The target is holo-[acyl-carrier-protein] synthase from the PVC group.

Target sequence: MKGRGIRGIGIDLVENDRMEAVIERWGARFKDKVFSPAEQAYCDSKGFPAQHYAGRFAIKEAVTKALGTGMGPLVAWRDIEVERDENTGAPSVRLSPRVRRMIGSGEILVSLSHTRRYAVAQALWIAPASRQRGGSRN

Starting binder sequence: SDDDDEEDKKFMKRIAIRALTEGLAKYLAEGGKLTLKKAKKINKKEQKELWGADFTVDIDDDEIKKLIKGLKALQ

Predicted starting complex, target first:
């Protein structure tokens, strides 16, 4: 437990059916712009792929909102890779070098929940620890 | 329904703006000079890649100018 500040918070809600409709109409064009090959392989392996695509899209949007306070859409979808912990099933994100530079040693924490109709994602941007105990100037 | 159509348009516009932002950021990172004229060309290219030839989402000059300003401020 560390005294770290929250720099930003984001939330996004995506309708599974709306994601399904976009994927059905635009197919690989849309998917390749937004999702990595690994993300697509994961989602396409599921019985209801649109739910999982909606989840990953919601996570990417929530992260962007947490990072982009007042600046508009400065973070691209492909800057954010959604991963899944094999042991817990919990989502996490891997950030591109560009976004990593934006936040330094800060952290992005994400959470996802979904029903049959919706995916909801939250993101927290946690500031780097400000302590310098190991490097004290005394 | 008409409400669903409006929400679909909003969703596609979110997608189009994010794709444009990605294209502008890449061009800037490659050393390009972002003008409104160049950004409009990038928008046309990105939308064609995203939707194909027969569909576009309108992103007006003022919206594009705001994106350019935001990206330049981050350099």
């Amino acid at each position: 437990m560390k005294g770290r500040g929250i720099r930003g918070i984001g939330i996004d809600l995506v309708e599974n059916d709306r994601m399904e409709a976009v994927i059905e109409r635009w197919g690989a064009r849309f998917k390749d712009k937004v999702f990595s090959p690994a993300e697509q392989a994961y989602c396409d392996s599921k019985g209801f792929p649109a739910q999982h695509y909606a989840g990953r899209f919601a996570i990417k949007e929530a992260v962007t909102k947490a990072l982009g306070t007042g600046m508009g859409p400065l973070v691209a979808w492909r800057d954010i890779e959604v991963e899944r912990d094999e042991n817990t099933g919990a989502p996490s994100v891997r950030l591109s070098p560009r976004v990593r530079r934006m936040i330094g040693s800060g952290e992005i924490l994400v959470s996802l929940s979904h029903t049959r109709r919706y995916a909801v994602a939250q993101a927290l941007w946690i500031a780097p620890a400000s302590r310098q105990r190991g490097g004290s100037r005394n | 329904s008409d409400d669903d159509d409006e929400e679909d348009k909003k969703f596609m516009k979110r997608i189009a703006i994010r794709a444009l932002t990605e294209g502008l950021a890449k061009y800037l990172a490659e050393g390009g000079k972002l003008t409104l004229k160049k950004a409009k060309k990038i928008n046309k290219k990105e939308q064609k890649e995203l939707w194909g030839a027969d569909f576009t989402v309108d992103i007006d000059d003022d919206e594009i100018k705001k994106l350019i300003k935001g990206l330049k401020a981050l350099q």

Every structure and every effect on binding described here was computed, not measured.

The first mutant was R18Y, in the binder's first helix. Binder Arg18 formed a salt bridge with the target's Glu61, hydrogen-bonded to Thr64 and the backbone of Val75, and lay against Thr64 and Trp77. The change was predicted to diminish binding, and the starting design remained the incumbent. No reliable bound structure emerged, perhaps because tyrosine has neither the charge to pair with Glu61 nor arginine's spread of hydrogen-bond donors.

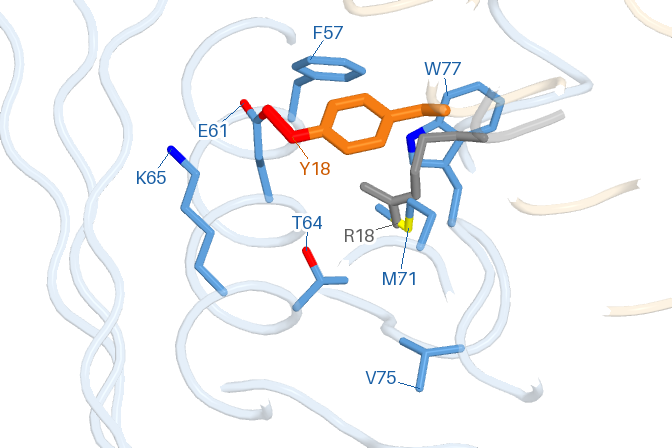
R18Y near target Glu61, Thr64, Val75 and Trp77, with the old side chain in gray, the new one in orange and target residues in blue. Throughout, dashed lines are the polar contacts of just the one model drawn; the text follows the consensus of the predictions, so the two can differ.

One helical turn away, R14F replaced a binder arginine that made salt bridges with the target's Asp12 and Glu61. This mutant was predicted to bind worse than the incumbent, and it could not be placed on the target with confidence. A phenyl ring would probably leave those carboxylates without a partner.

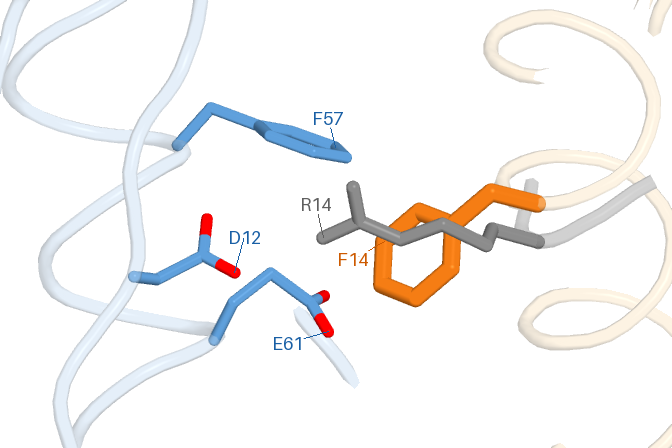
R14F beside target Asp12, Phe57 and Glu61.

F11L shrank a side chain in the same helix that rested on the target's Arg18, Met19, Val22 and Phe57. Predicted binding was essentially unchanged, so the incumbent stayed. Leucine kept these contacts except for Met19. Elsewhere, binder Asp4 gained a salt bridge with target Arg18, while binder Arg14 came close to the like-charged target Lys65. A smaller hydrophobic residue seemed able to do most of the ring's job.

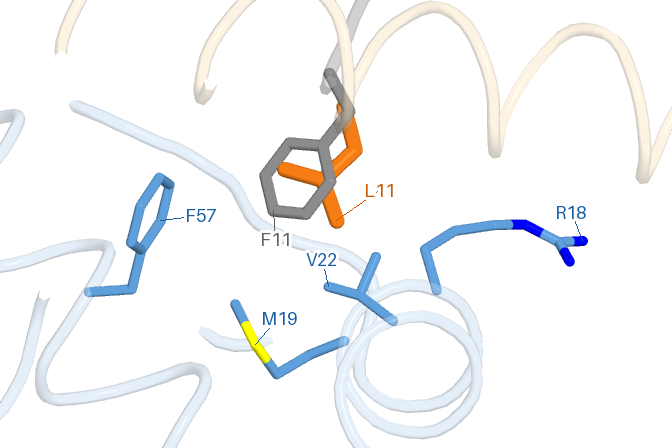
F11L among target Arg18, Met19, Val22 and Phe57.

E22R reversed the charge of a binder residue that leaned on the target's Ala76. The modelled binding held about level, and the change was not kept. The new arginine still touched Ala76 but sat near the target's positive Lys33, and binder Arg18 picked up a hydrogen bond to the backbone of target Gly72. The Ala76 contact apparently did not depend on the sign of the charge.

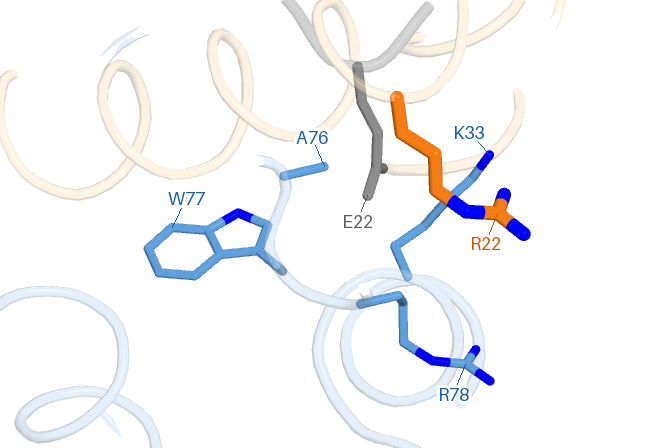
E22R with target Lys33, Ala76, Trp77 and Arg78.

R18Q put glutamine in place of the binder arginine that engaged the target's Glu61, Thr64, Val75 and Trp77. Weaker binding was predicted, with no dependable model of the complex. Glutamine can donate hydrogen bonds, but it is shorter and neutral, which suggests that polarity alone was not enough here.

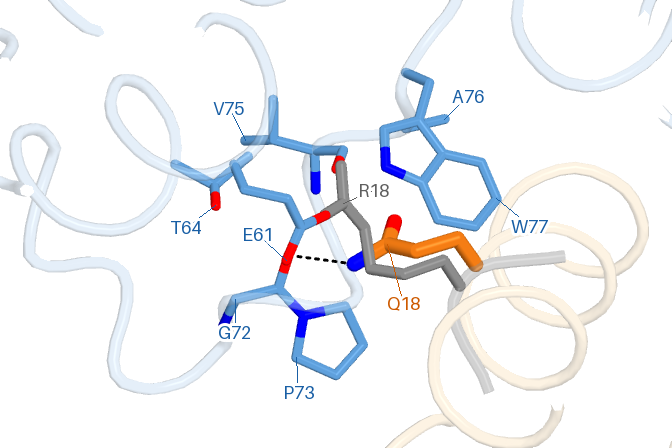
R18Q near target Glu61, Thr64, Val75 and Trp77.

With F11E, an acid replaced the binder ring that lay on the target's Arg18, Met19, Val22 and Phe57. This was predicted to diminish binding sharply, and no convincing bound arrangement was found. Although target Arg18 offers a positive charge, the patch is mostly nonpolar, and stripping water from a carboxylate to bury it there was probably costly.

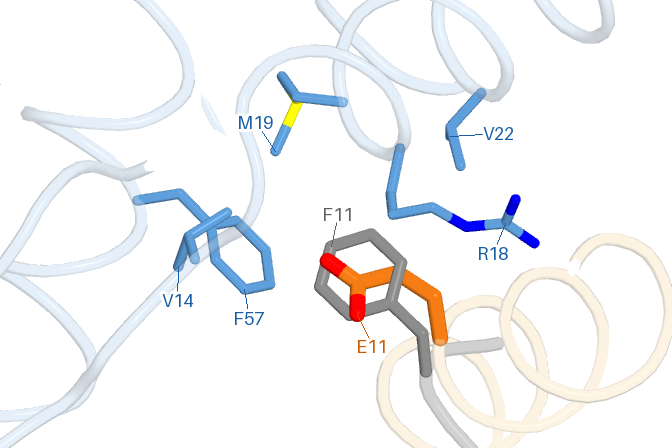
F11E among target Val14, Arg18, Met19, Val22 and Phe57.

R14A cut the binder's Arg14, the partner of target Asp12 and Glu61, back to a methyl group. The mutant was predicted to bind far worse, and its position on the target was uncertain. Alanine is too small to crowd its neighbors, so the lost salt bridges were the likelier cause.

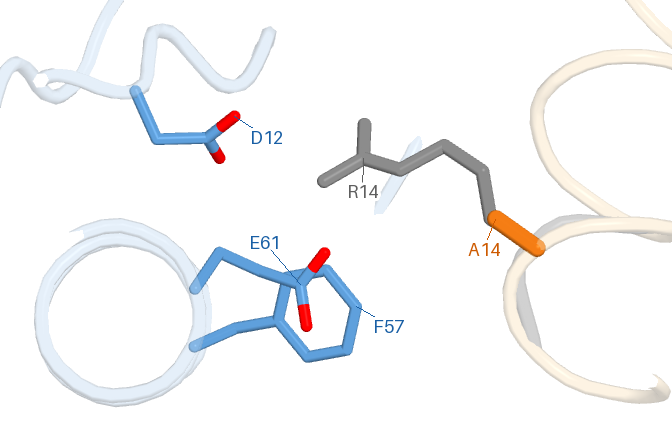
R14A, laid onto the earlier design's pose, with target Asp12, Phe57 and Glu61.

R14I placed a branched hydrophobic side chain at the same binder position, where arginine had paired with target Asp12 and Glu61. Predicted binding fell steeply, again without a trustworthy structure. Phenylalanine, alanine and isoleucine differ widely in size and shape, but all lack the positive charge that this acidic spot appeared to need.

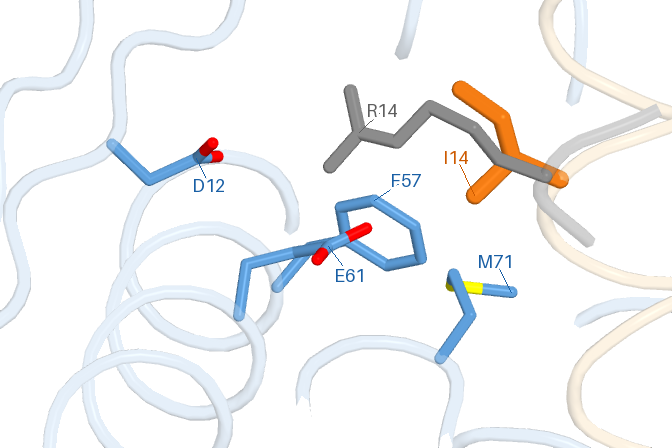
R14I beside target Asp12, Phe57, Glu61 and Met71.

G52Q added a side chain in the loop after the binder's second helix, where Gly52 only grazed the target's Arg29. The mutant was predicted to bind much worse and gave no credible complex. So faint a contact does not explain the loss. Glycine can adopt backbone angles that strain other residues, and the loop may have relied on that freedom.

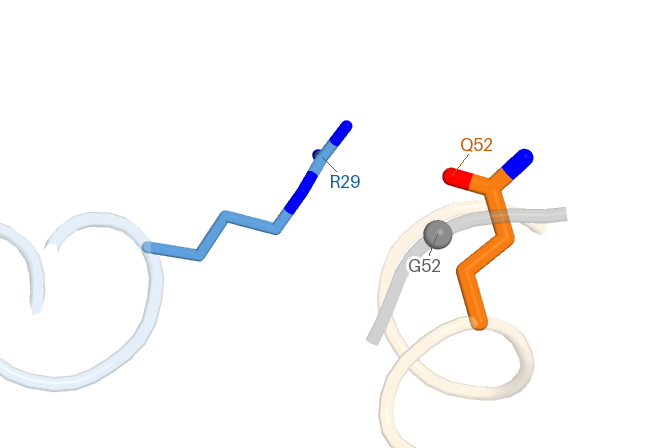
G52Q, laid onto the earlier design's pose, near target Arg29.

G52T gave that same binder glycine, at the fringe of target Arg29, a shorter, branched side chain. This too was predicted to diminish binding greatly, leaving the bound structure unresolved. Both results would fit a turn that needs glycine's flexibility or has no room for a side chain. Disturbing it could displace the neighboring binder Leu50 and Trp51, which sit against the target.

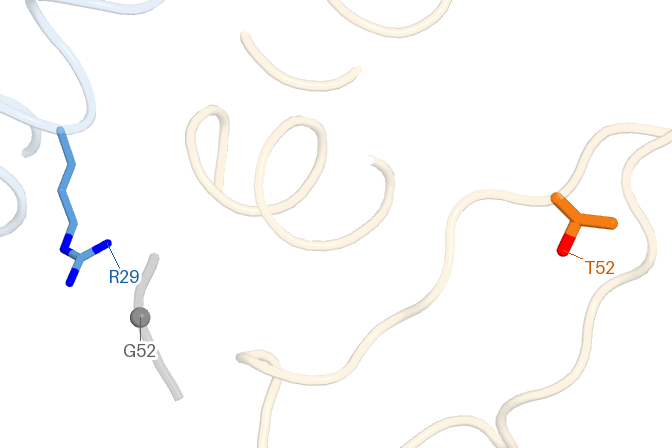
G52T, laid onto the earlier design's pose, near target Arg29.

K9L changed a lysine in the binder's first helix that had no lasting contact with the target. It was predicted to boost binding, and the mutant became the incumbent. Leu9 made no lasting contact either. Elsewhere, binder Glu22 came to rest on target Trp77, and binder Leu71 lost touch with target Leu74. These shifts do not clearly account for the gain. Leucine favors helices and may have steadied the binder's own fold.

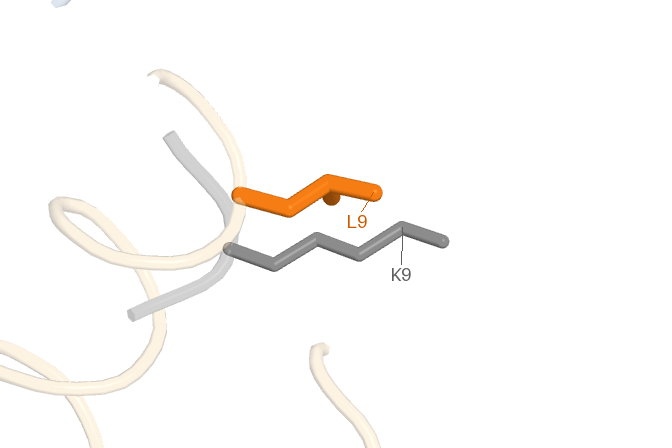
K9L, with no target residue close enough to be drawn.

On this new background, F11Y added a hydroxyl to binder Phe11, which now contacted the target's Val14 as well as Arg18, Met19, Val22 and Phe57. The prediction was for far worse binding than the incumbent's. Tyrosine held on to only Arg18 and Phe57. Contacts also shifted farther along the helix: binder Thr21 moved from target Pro73 to Leu74, and binder Ala19 left target Trp77, although binder Ile15 and Arg18 gained hydrogen bonds. The hydroxyl probably suited the nonpolar patch poorly and nudged the helix out of place.

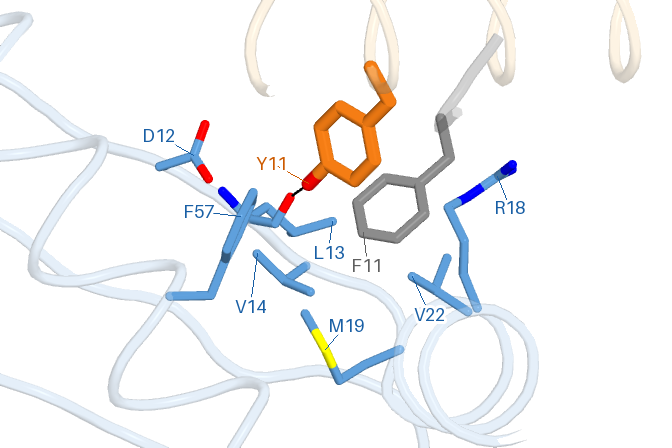
F11Y among target Val14, Arg18, Met19, Val22 and Phe57.

F11D put a short acid where the binder's phenylalanine met target Val14, Arg18, Met19, Val22 and Phe57. It was predicted to diminish binding severely, and no pose could be trusted. With leucine tolerated and glutamate, tyrosine and aspartate all disfavored, the position seemed to need a purely nonpolar side chain more than an aromatic one.

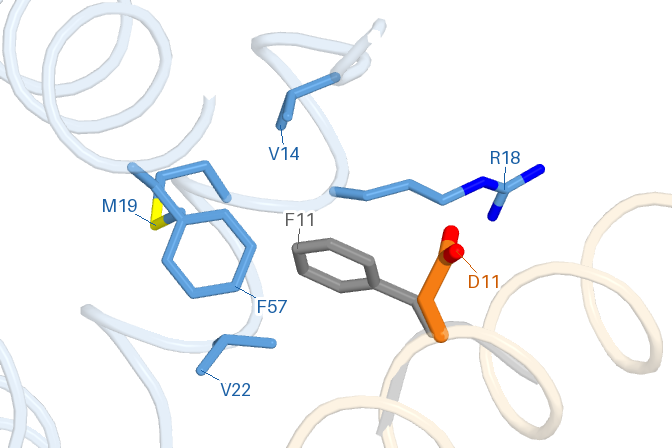
F11D, laid onto the earlier design's pose, with target Val14, Arg18, Met19, Val22 and Phe57.

Next door in the binder's first helix, M12L swapped a methionine that lay against the target's Trp26. This mutant was predicted to bind far better and took over as the incumbent, carrying K9L with it. Leu12 touched the same tryptophan, so no new partner explained the size of the gain. Leucine has fewer rotatable bonds than methionine, and it may have fitted the indole ring more snugly while giving up less freedom.

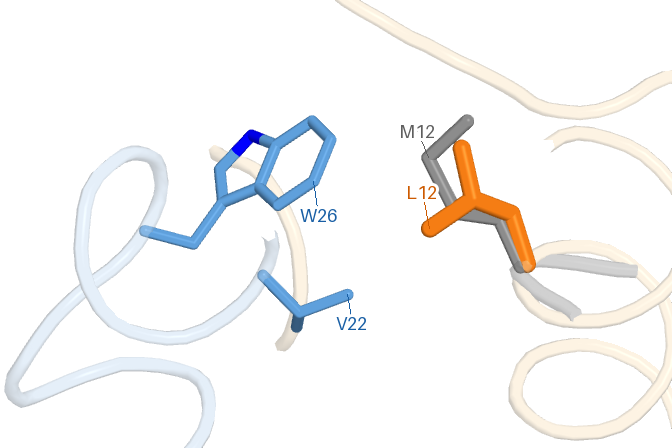
M12L beside target Val22 and Trp26.

R18Y was then made in the K9L/M12L incumbent, where binder Arg18 paired with target Glu61, lay on Thr64 and Trp77, and hydrogen-bonded to the Val75 backbone. Binding was predicted to be much worse, and the complex could not be modelled reliably. The gains made elsewhere evidently did not make the arginine dispensable.

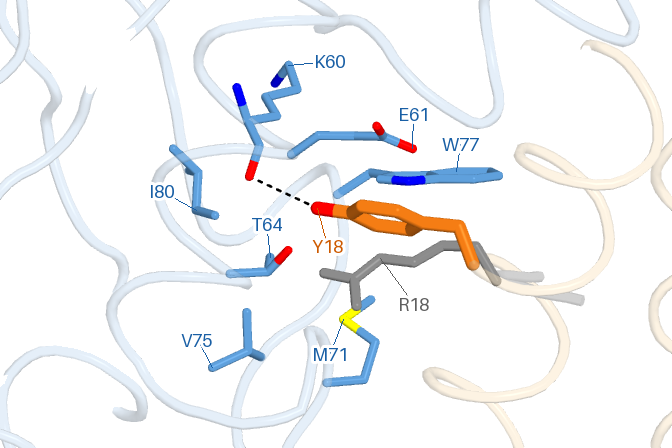
R18Y in the K9L/M12L design, near target Glu61, Thr64, Val75 and Trp77.

T21V exchanged a hydroxyl for a methyl group on a first-helix binder residue that touched the target's Pro73. The change was predicted to boost binding and joined K9L and M12L in the incumbent. Val21 settled against target Leu74, Val75 and Ala76 instead. Binder Glu22 traded target Trp77 for Arg78, and binder Ala19 also left Trp77, while the backbone of binder Ile15 gained a hydrogen bond to it. Binder Arg14 added packing against target Glu61. Valine has nearly threonine's shape, so its greater hydrophobicity probably suited this nonpolar stretch of the target.

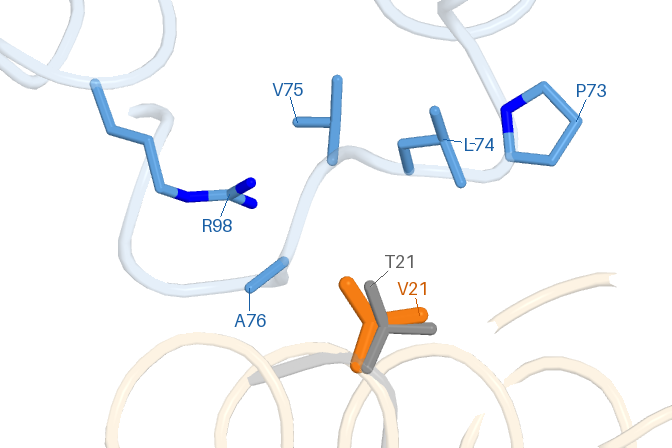
T21V, with the old binder laid onto the new pose, near target Pro73, Leu74, Val75 and Ala76.

Near the start of the binder's first helix, E7Y replaced a glutamate that only brushed the target's Arg18. Predicted binding dropped a long way below the incumbent's. Tyr7 hydrogen-bonded to target Glu15 and lay against target Arg18, but deeper contacts disappeared: binder Phe11 with target Val14, binder Ile15's packing with target Trp77, and binder Arg18's hydrogen bond to the target Val75 backbone. The bulky ring may have won its contacts at the edge by tilting the helix away from more valuable ones.

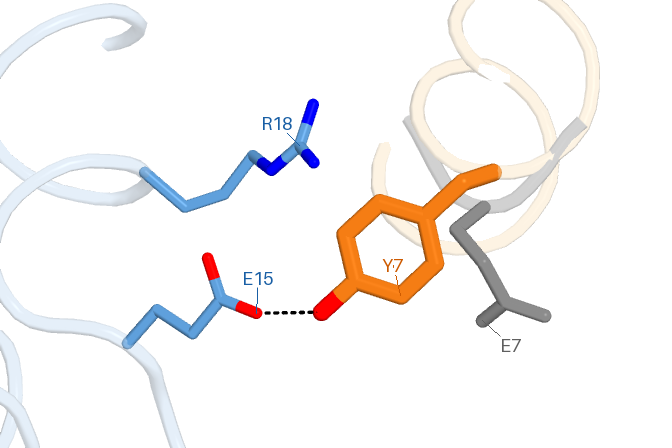
E7Y beside target Glu15 and Arg18.

R18M substituted a long, uncharged side chain for binder Arg18. In the incumbent, that arginine paired with target Glu61, hydrogen-bonded to Thr64 and the backbones of Gly72 and Val75, and lay along Thr64, Val75, Ala76 and Trp77. The mutant was predicted to bind far worse. Methionine kept the packing on Val75, Ala76 and Trp77 but none of the polar interactions. The salt bridge from binder Arg14 to target Asp12 also went, as did the backbone hydrogen bond from binder Glu49 to target Arg29. Together with tyrosine and glutamine, this pointed to the charged guanidinium group as the essential feature.

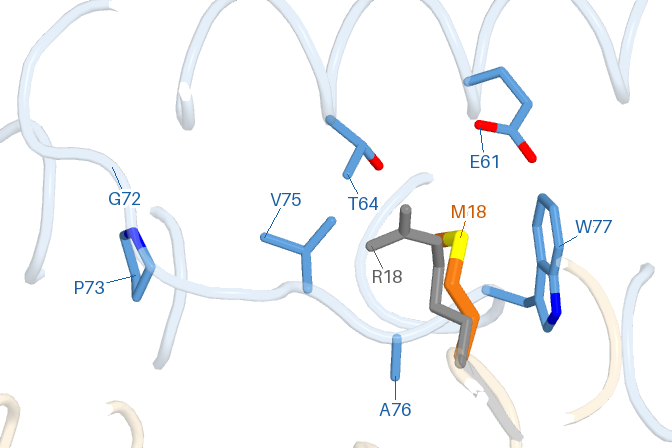
R18M among target Glu61, Thr64, Gly72, Val75, Ala76 and Trp77.

The best design overall was K9L/M12L/T21V. It was predicted to bind far better than the starting binder, and its interface was modelled with confidence.

Final binder sequence: SDDDDEEDLKFLKRIAIRALVEGLAKYLAEGGKLTLKKAKKINKKEQKELWGADFTVDIDDDEIKKLIKGLKALQ

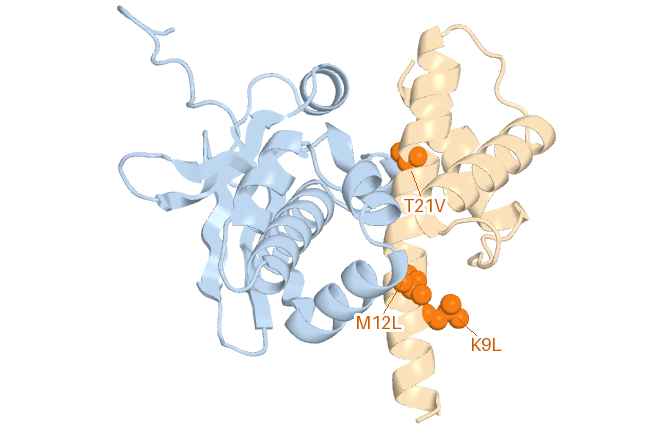
The whole final complex, with the target in pale blue, the binder in pale orange and the side chains changed by K9L/M12L/T21V as orange spheres.

For this target, the predictions favored a binder helix that presents both positive charges and well-fitted nonpolar side chains. Binder positions 14 and 18 called for arginine, the former facing target Asp12 and Glu61, the latter pairing with Glu61 and hydrogen-bonding to Thr64 and the nearby loop backbone. The nonpolar sites favored phenylalanine or leucine at binder position 11, against target Val22 and Phe57, leucine at 12, against Trp26, and valine at 21, against Leu74, Val75 and Ala76. Leucine was also preferred at binder position 9, away from the interface, while position 22 accepted either glutamate or arginine.

Other parts of the modelled interface were never varied. Binder Ile15 sat on target Phe30, Phe57 and Trp77, and binder Asp8 paired with target Arg18. Binder Leu50, Trp51 and Phe55 covered the target's Trp26 and Phe30, binder Glu46 and Glu49 paired with target Lys33, and the binder's third helix reached target Leu74.

The predictions argued against neutral replacements for either key arginine, an acid or hydroxyl at binder position 11, a side chain in place of binder Gly52, and a tyrosine at binder position 7. They favored modest hydrophobic refinements that left the charged anchors in place.